The target is a nucleotidyltransferase family protein from Thermomonosporaceae.

Target sequence: MAEDRVVWDELRTAGFLHALRDAHREATLVLFGGLSRAAGFKERTYGVGAFELLESHLDRVFKRDLAETVVRDDLNGSPGWRYGPYRVLLKRHEFGNVRAIRWDRDSPTKQAVARQGYVDDPQLELPLGIQRDTPGVITLVLAHSASEEPLEMELFLGRPRWNADGGTAWHWIREIDDAIGPDPRRKLVERTMPLWDDADDEDGADDVPMRLRRETRSA

Starting binder sequence: SPTEELKSLYRQLIALVKERDAHPEEDDPELNRKIHDVIKQIADIAAENSSIVYDTVKEVLESVL

Predicted starting complex, target first:
Amino acid sequence: MAEDRVVWDELRTAGFLHALRDAHREATLVLFGGLSRAAGFKERTYGVGAFELLESHLDRVFKRDLAETVVRDDLNGSPGWRYGPYRVLLKRHEFGNVRAIRWDRDSPTKQAVARQGYVDDPQLELPLGIQRDTPGVITLVLAHSASEEPLEMELFLGRPRWNADGGTAWHWIREIDDAIGPDPRRKLVERTMPLWDDADDEDGADDVPMRLRRETRSA
Amino acid sequence: SPTEELKSLYRQLIALVKERDAHPEEDDPELNRKIHDVIKQIADIAAENSSIVYDTVKEVLESVL
């Protein structure tokens, strides 16, 4: 019942939610800038691109900013990241339809995750070869999607609920949006009196009116 | 350089996708795997070089398309 608030607040104060949002935004800009429909790329390519770009950007952001607290933790070959007792897997969903996901029609890994709280349920049957979830680990799903026109991004984190009965897809789900508050990964740097830093030893300042170095440091 | 790697990979991707689109009713597992591998390589470079990605990709697409 209060699980979503406890998990959310822990991940938010760790900077985990901000890292997820940054990675998704950067990945989506590359997706639509690099795999545009005007260039002839179609949904099958978009699907692969959206997933691979998000995975790679998450790996980079976690390694850069949260390397001491977040580790790669795949489940049955599906990419995953672990913070404490929480594992996060990815699910691309149809834009605007995050609540319409059918876990019973998804991969065996997602089916096992959606049954996470019912592993000892005598009515639960797992297909041969599906790894059961680990005791003491709560597996969450990062549901991601974007629209090219208009350009809009959707990002949600939640605990999937087995919904073969036609019920809700989520025990809980919350949107990762701009209201998640200040980025804790930057607060020590921004709360001290910044020294004037006009020594620029990176190439990123050659054509940008704003300081690209500042964005590189905060990201 | 990451810029030249990205340019090369995007050119490869465009060529592979055009080859697949020329046979839209066929499923070619090797071609699909090649396309996936190129997209994965692009994603890895883009994730490590985010500041150059948009302009580099835009340049390639404008020069090819």
């Amino acid at each position: 019942m209060a699980e979503d608030r406890v998990v959310w607040d822990e991940l938010r104060t760790a900077g985990f939610l901000h890292a997820l949002r940054d990675a998704h935004r950067e990945a989506t800009l590359v997706l639509f800038g690099g795999l545009s429909r005007a260039a002839g790329f179609k949904e099958r390519t978009y699907g692969v691109g959206a997933f691979e770009l998000l995975e790679s950007h998450l790996d980079r952001v976690f390694k850069r900013d949260l390397a001491e607290t977040v580790v790669r933790d795949d489940l049955n070959g599906s990419p995953g990241w672990r913070y404490g007792p929480y594992r996060v897997l990815l699910k691309r969903h149809e834009f605007g339809n995050v609540r319409a996901i059918r876990w019973d029609r998804d991969s065996p890994t997602k089916q096992a995750v959606a049954r996470q709280g019912y592993v000892d349920d005598p009515q639960l049957e797992l297909p041969l070869g599906i790894q059961r979830d680990t005791p003491g680990v709560i597996t969450l799903v990062l549901a991601h999607s974007a629209s090219e026109e208009p350009l809009e991004m959707e990002l949600f984190l939640g605990r999937p609920r087995w919904n073969a009965d036609g019920g809700t897809a989520w025990h809980w789900i919350r949107e990762i949006d701009d209201a998640i508050g200040p980025d804790p990964r930057r607060k020590l740097v921004e709360r001290t009196m910044p020294l004037w830093d006009d020594a620029d030893d990176e190439d990123g300042a050659d054509d940008v009116p704003m300081r690209l170095r500042r964005e590189t440091r905060s990201a | 350089s990451p810029t030249e790697e990205l340019k090369s990979l995007y050119r490869q991707l465009i060529a592979l996708v055009k080859e697949r689109d020329a046979h839209p009713e066929e499923d070619d597992p090797e071609l699909n795997r090649k396309i996936h591998d190129v997209i994965k390589q692009i994603a890895d470079i883009a994730a490590e070089n985010s500041s150059i990605v948009y302009d580099t990709v835009k340049e390639v697409l404008e020069s090819v398309l």

Every structure and outcome here comes from computational prediction rather than measurement.

Binder Lys40 rests against target Glu52, while binder Tyr54 only grazes target Gly33. Is binding preserved in a mutant carrying Lys40Asn and Tyr54Thr?

Prediction: No, it is expected to be reduced, and the starting design remains the parent sequence. The mutant cannot be placed reliably on the target. Removing a positive charge beside Glu52 may hurt, but the effects of the two mutations cannot be separated.

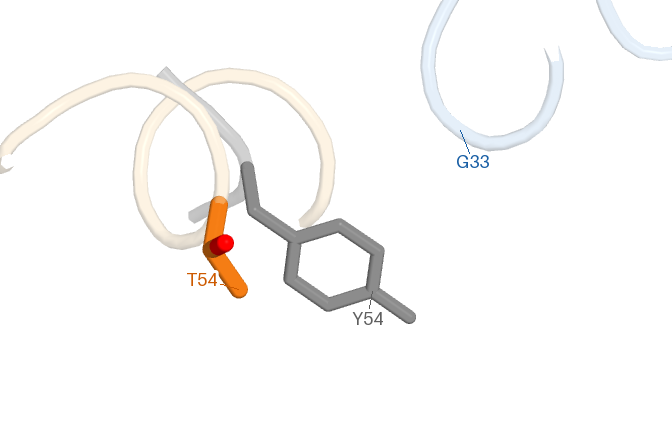
Tyr54Thr overlaid on the parent pose near target Gly33, with the old side chain gray, the new one orange and target residues blue. Only one of the repeated predictions is pictured each time, with dashes for its possible hydrogen bonds; the text goes by what most predictions agree on, which may be fewer bonds.

Ala43, in the binder's second helix, sits against target Glu52 and Leu53. Does Ala43Asn make this a weaker binder?

Prediction: Yes, a weaker binder in the model, so Ala43 stays. No dependable bound arrangement emerges. A larger, polar side chain probably fits poorly where alanine lets the helices approach closely.

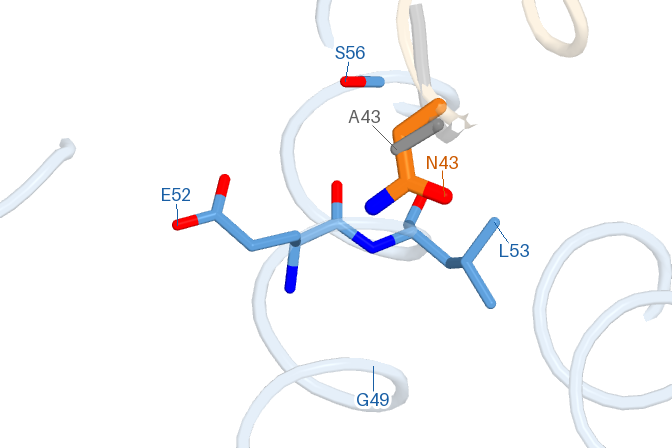
Ala43Asn overlaid on the parent pose, with target Gly49, Glu52, Leu53 and Ser56.

Binder His36 touches target Val48 and hydrogen-bonds to target Glu52, whereas binder Glu62 has no lasting contact. Do His36Asp and Glu62Lys together strengthen, weaken or preserve binding?

Prediction: They weaken it, by this estimate, and both are dropped. The mutant's placement is uncertain. Repulsion between the new aspartate and Glu52 is a plausible cause, though Glu62Lys may contribute.

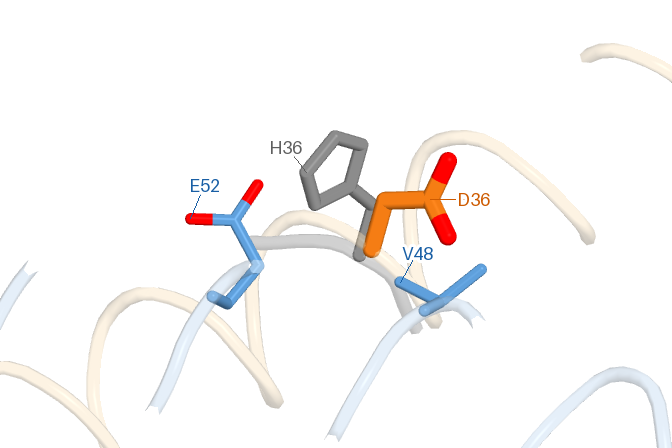
His36Asp beside target Val48 and Glu52.

Tyr54Ile replaces the third-helix tyrosine that brushes target Gly33. Is this mutant worse at binding than the parent sequence?

Prediction: No, it is computed to be better, and it becomes the parent sequence. Ile54 settles against target Leu29, and binder Lys40 gains a salt bridge to target Glu52. A compact, nonpolar side chain seems to suit this hydrophobic patch better than tyrosine does.

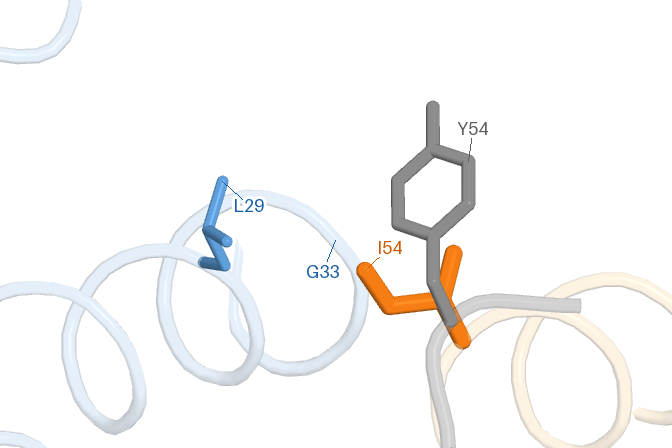
Tyr54Ile with target Leu29 and Gly33.

Leu13, in the binder's first helix, lies against target Phe41. Is binding preserved in the Leu13Tyr mutant?

Prediction: No, predicted binding is greatly reduced, and Leu13 is kept. There is no trustworthy model of the complex, but the space beside Phe41 may be too tight or too nonpolar for a ring bearing a hydroxyl.

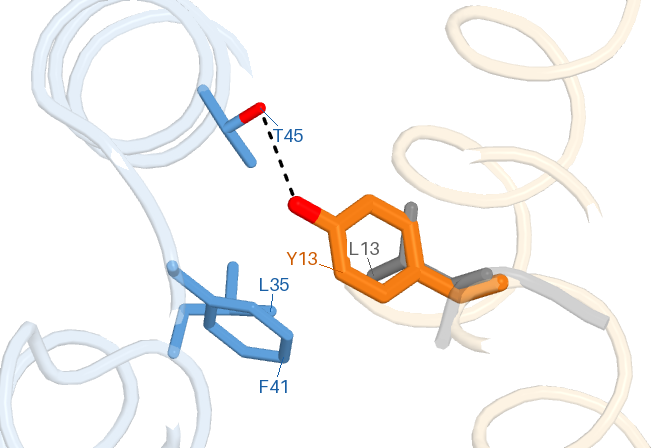
Leu13Tyr among target Leu35, Phe41 and Thr45.

Ala47, toward the end of the binder's second helix, contacts target Ser56 and His57. Might Ala47Glu weaken the binder?

Prediction: Yes, it is expected to be far weaker, and the mutation is discarded. The mutant finds no convincing position on the target. A long, charged side chain is probably hard to accommodate where a methyl group fitted.

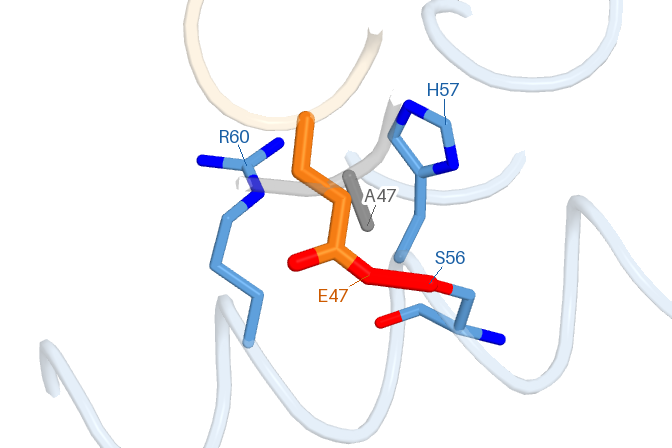
Ala47Glu near target Ser56, His57 and Arg60.

In the parent sequence, binder Tyr10 touches target Gly34 and hydrogen-bonds to its backbone. What is your best estimate for Tyr10Phe: stronger, weaker or unchanged binding?

Prediction: Weaker, by this estimate, so Tyr10 remains. The bound geometry is unresolved. Phenylalanine lacks only the hydroxyl, which suggests that the hydrogen bond matters and the ring alone is not enough.

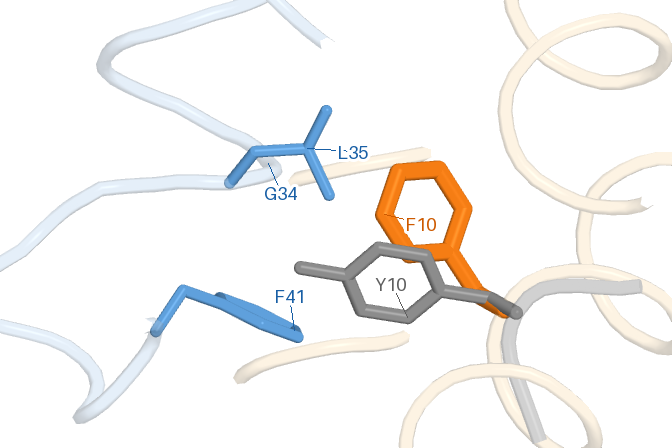
Tyr10Phe with target Gly34, Leu35 and Phe41.

His36Tyr puts a larger ring where the binder's histidine meets target Val48 and hydrogen-bonds to target Glu52. Does this mutant bind less well than the parent sequence?

Prediction: Yes, it is modelled as worse, and His36 is retained. Tyrosine keeps both contacts and the hydrogen bond, but binder Lys40 loses its packing against Glu52. The larger ring may disturb this neighbor, one helical turn away.

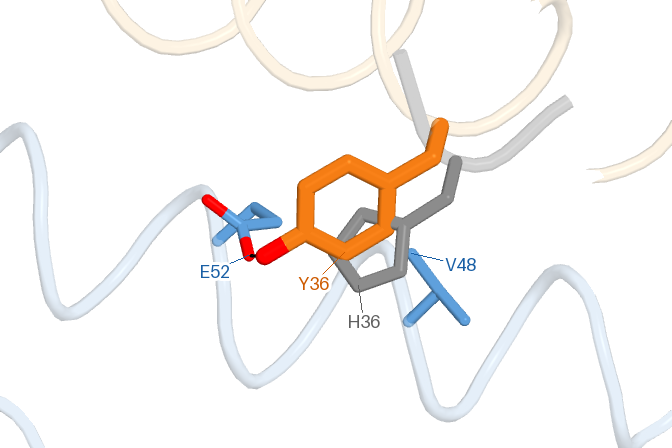
His36Tyr beside target Val48 and Glu52.

Binder Asp21 touches target Lys42, and binder Ile39 nestles against target Thr45, Val48 and Glu52. Is binding preserved with Asp21Gln and Ile39Tyr together?

Prediction: No, computed binding falls sharply, and neither mutation is kept. No reliable complex is obtained. Tyrosine could crowd the target helix that isoleucine fits against, although losing the negative charge near Lys42 could also matter.

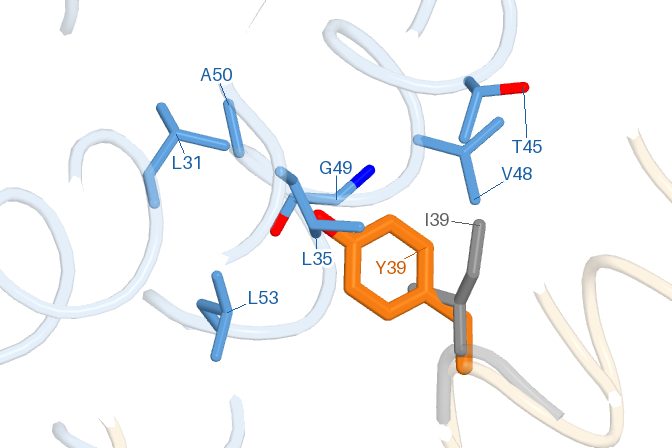
Ile39Tyr overlaid on the parent pose, with target residues including Thr45, Val48, Gly49 and Leu53.

Val17, in the binder's first helix, presses on target Phe41. Would Val17Ile make the binder weaker?

Prediction: Yes, much weaker in the model, so Val17 stays. The mutant has no well-defined placement, so contacts cannot explain the size of the loss. One extra methylene group may be more than the fit around Phe41 allows.

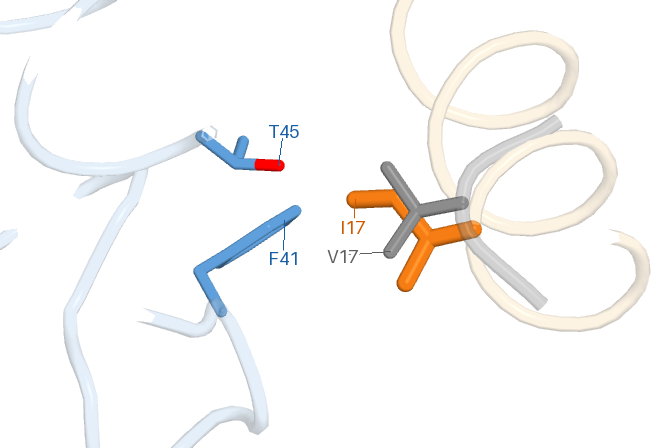
Val17Ile near target Phe41 and Thr45.

In the binder's third helix, Val57 contacts target Gly34 and Leu61 contacts target Ala39. Do Val57Met and Leu61Val together strengthen, weaken or preserve binding?

Prediction: They strengthen it greatly, by this estimate, and join Tyr54Ile in the parent sequence. Met57 still lies on Gly34, while Val61 meets target Ser36. Binder Ile14 gains contacts with target Ala39 and Phe41, and binder Ile54 with target Gly33. Lengthening one side chain while shortening the other may let the first and third helices seat more snugly, but neither mutation can be credited alone.

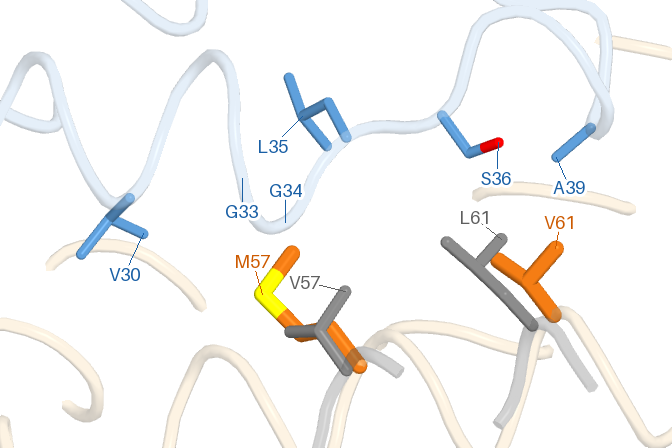
Val57Met and Leu61Val with target Val30, Gly33, Gly34, Leu35, Ser36 and Ala39.

His36Arg replaces the binder's histidine at target Val48 and Glu52, and Val64Ile alters a binder residue with no persistent contact. Is this double mutant worse at binding than the parent sequence?

Prediction: No, they are predicted to be comparable, and the parent sequence is unchanged. Arg36 touches Val48 and Glu52 without the hydrogen bond, and Ile64 just skims target Ala38 and Ala39. The retained packing may be sufficient at position 36.

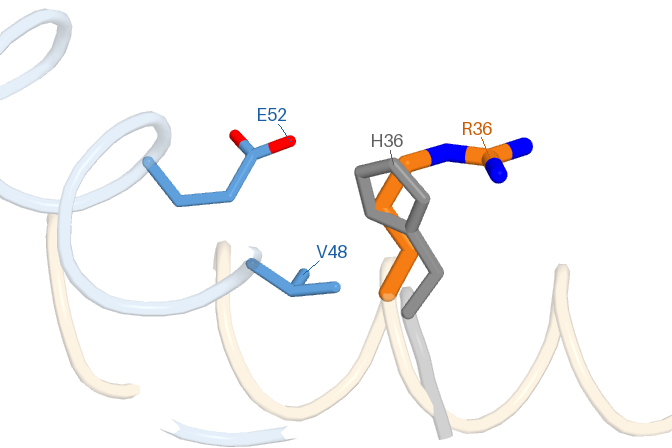
His36Arg in the double mutant, with target Val48 and Glu52.

Binder Arg20 lies against target Arg44, despite their like charges, and hydrogen-bonds to target Thr45. Binder Met57 covers target Gly34. Is binding preserved with Arg20Gln and Met57Val?

Prediction: No, it is expected to drop steeply, and both mutations are rejected. Gln20 still touches Arg44 but loses the bond to Thr45, while Val57 still touches Gly34. Neither removing the like-charge pairing nor a new salt bridge from binder Asp21 to target Lys42 compensates. The lost hydrogen bond, the shorter side chain at 57, or both could be responsible.

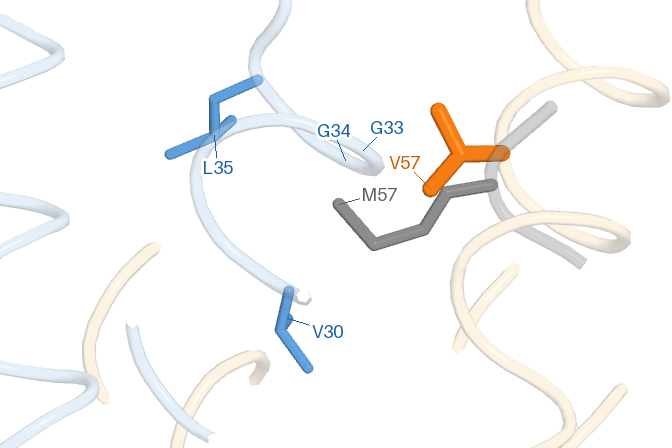
Met57Val with target Val30, Gly33, Gly34 and Leu35.

Binder Asn32 hydrogen-bonds to target Arg44, and binder Ala47 sits against target Ser56 and His57. Do Asn32Trp and Ala47Asp make a weaker binder?

Prediction: Yes, weaker as modelled, so neither is carried forward. Trp32 spreads over target Arg44, Thr45 and Val48, but Asp47 has no stable contact and binder Arg20 leaves Arg44. Binder Ala43 and Ala46 gain backbone hydrogen bonds with target Arg60, and binder Glu48 gains a salt bridge with target Arg64. As with Ala47Glu, an acidic residue at 47 may spoil a close fit, though the tryptophan's share is unknown.

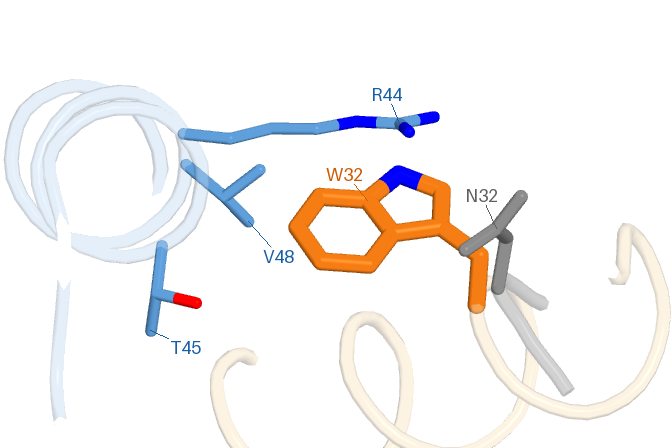
Asn32Trp beside target Arg44, Thr45 and Val48.

Consider His36Arg alone, replacing the ring that touches target Val48 and hydrogen-bonds to target Glu52. Does it strengthen, weaken or preserve binding?

Prediction: It roughly preserves it, by this estimate, and the parent sequence keeps His36. Arginine retains only the Val48 contact, so the hydrogen bond appears dispensable here, perhaps because a positive charge suits the surroundings of Glu52. The result also suggests that Val64Ile did little in the earlier pair.

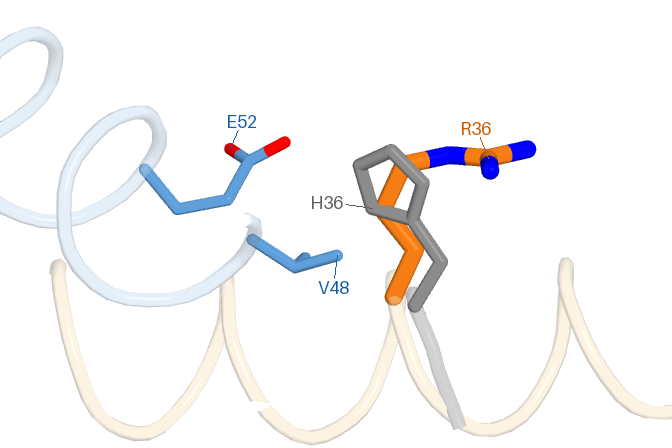
His36Arg alone, with target Val48 and Glu52.

Binder Leu13 rests on target Phe41, and binder Lys58 lightly touches target Gly33. Is a mutant with Leu13Lys and Lys58Ile worse at binding than the parent sequence?

Prediction: Yes, it is computed to be far worse and is set aside. The binder adopts a different pose, in which Lys13 forms a salt bridge with target Glu10 and Ile58 grazes target Glu3 and Val6. A charge beside Phe41 probably disfavors the original site, although Lys58Ile is not tested alone.

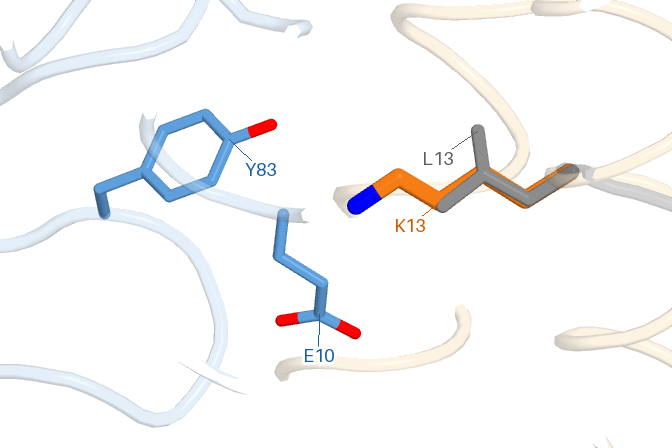
Leu13Lys with target Glu10 and Tyr83, the parent overlaid on the mutant's pose.

The best design overall carries Tyr54Ile, Val57Met and Leu61Val. It is predicted to bind far better than the starting design, and its interface is modelled with confidence.

Final binder sequence: SPTEELKSLYRQLIALVKERDAHPEEDDPELNRKIHDVIKQIADIAAENSSIVIDTMKEVVESVL

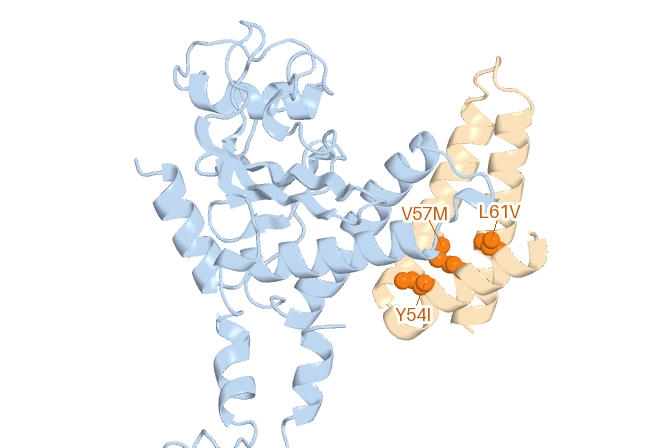
The whole final complex, with the target pale blue, the binder pale orange and the side chains that differ from the start as orange spheres.

The predictions favor a binder that fits nonpolar side chains closely around target Phe41 and along the target stretch from Val30 to Ser36. Binder Leu13, Ile14 and Val17 serve the first patch, and Ile54 and the Met57 and Val61 pair serve the second. Binder Tyr10 links the two, touching target Leu35 and Phe41 and hydrogen-bonding to the backbone of target Gly34 and Ser36, so its hydroxyl appears worth keeping.

Along the target helix from Arg44 to His57, the favored binder has isoleucine at 39 and small alanines at 43 and 47. Polar contacts flank them: binder Arg20 with target Thr45, binder Asp27 and Asn32 with target Arg44, binder Lys40 with target Glu52, and binder Asp44 with target Ser56. None of these polar residues is mutated alone, so their individual worth is uncertain. Binder position 36 accepts histidine or arginine, but fares worse with tyrosine and, in a double mutant, aspartate.

The predictions argue against extra bulk or charge beside target Phe41, larger polar or acidic replacements for binder Ala43 and Ala47, and probably a large ring at binder position 39.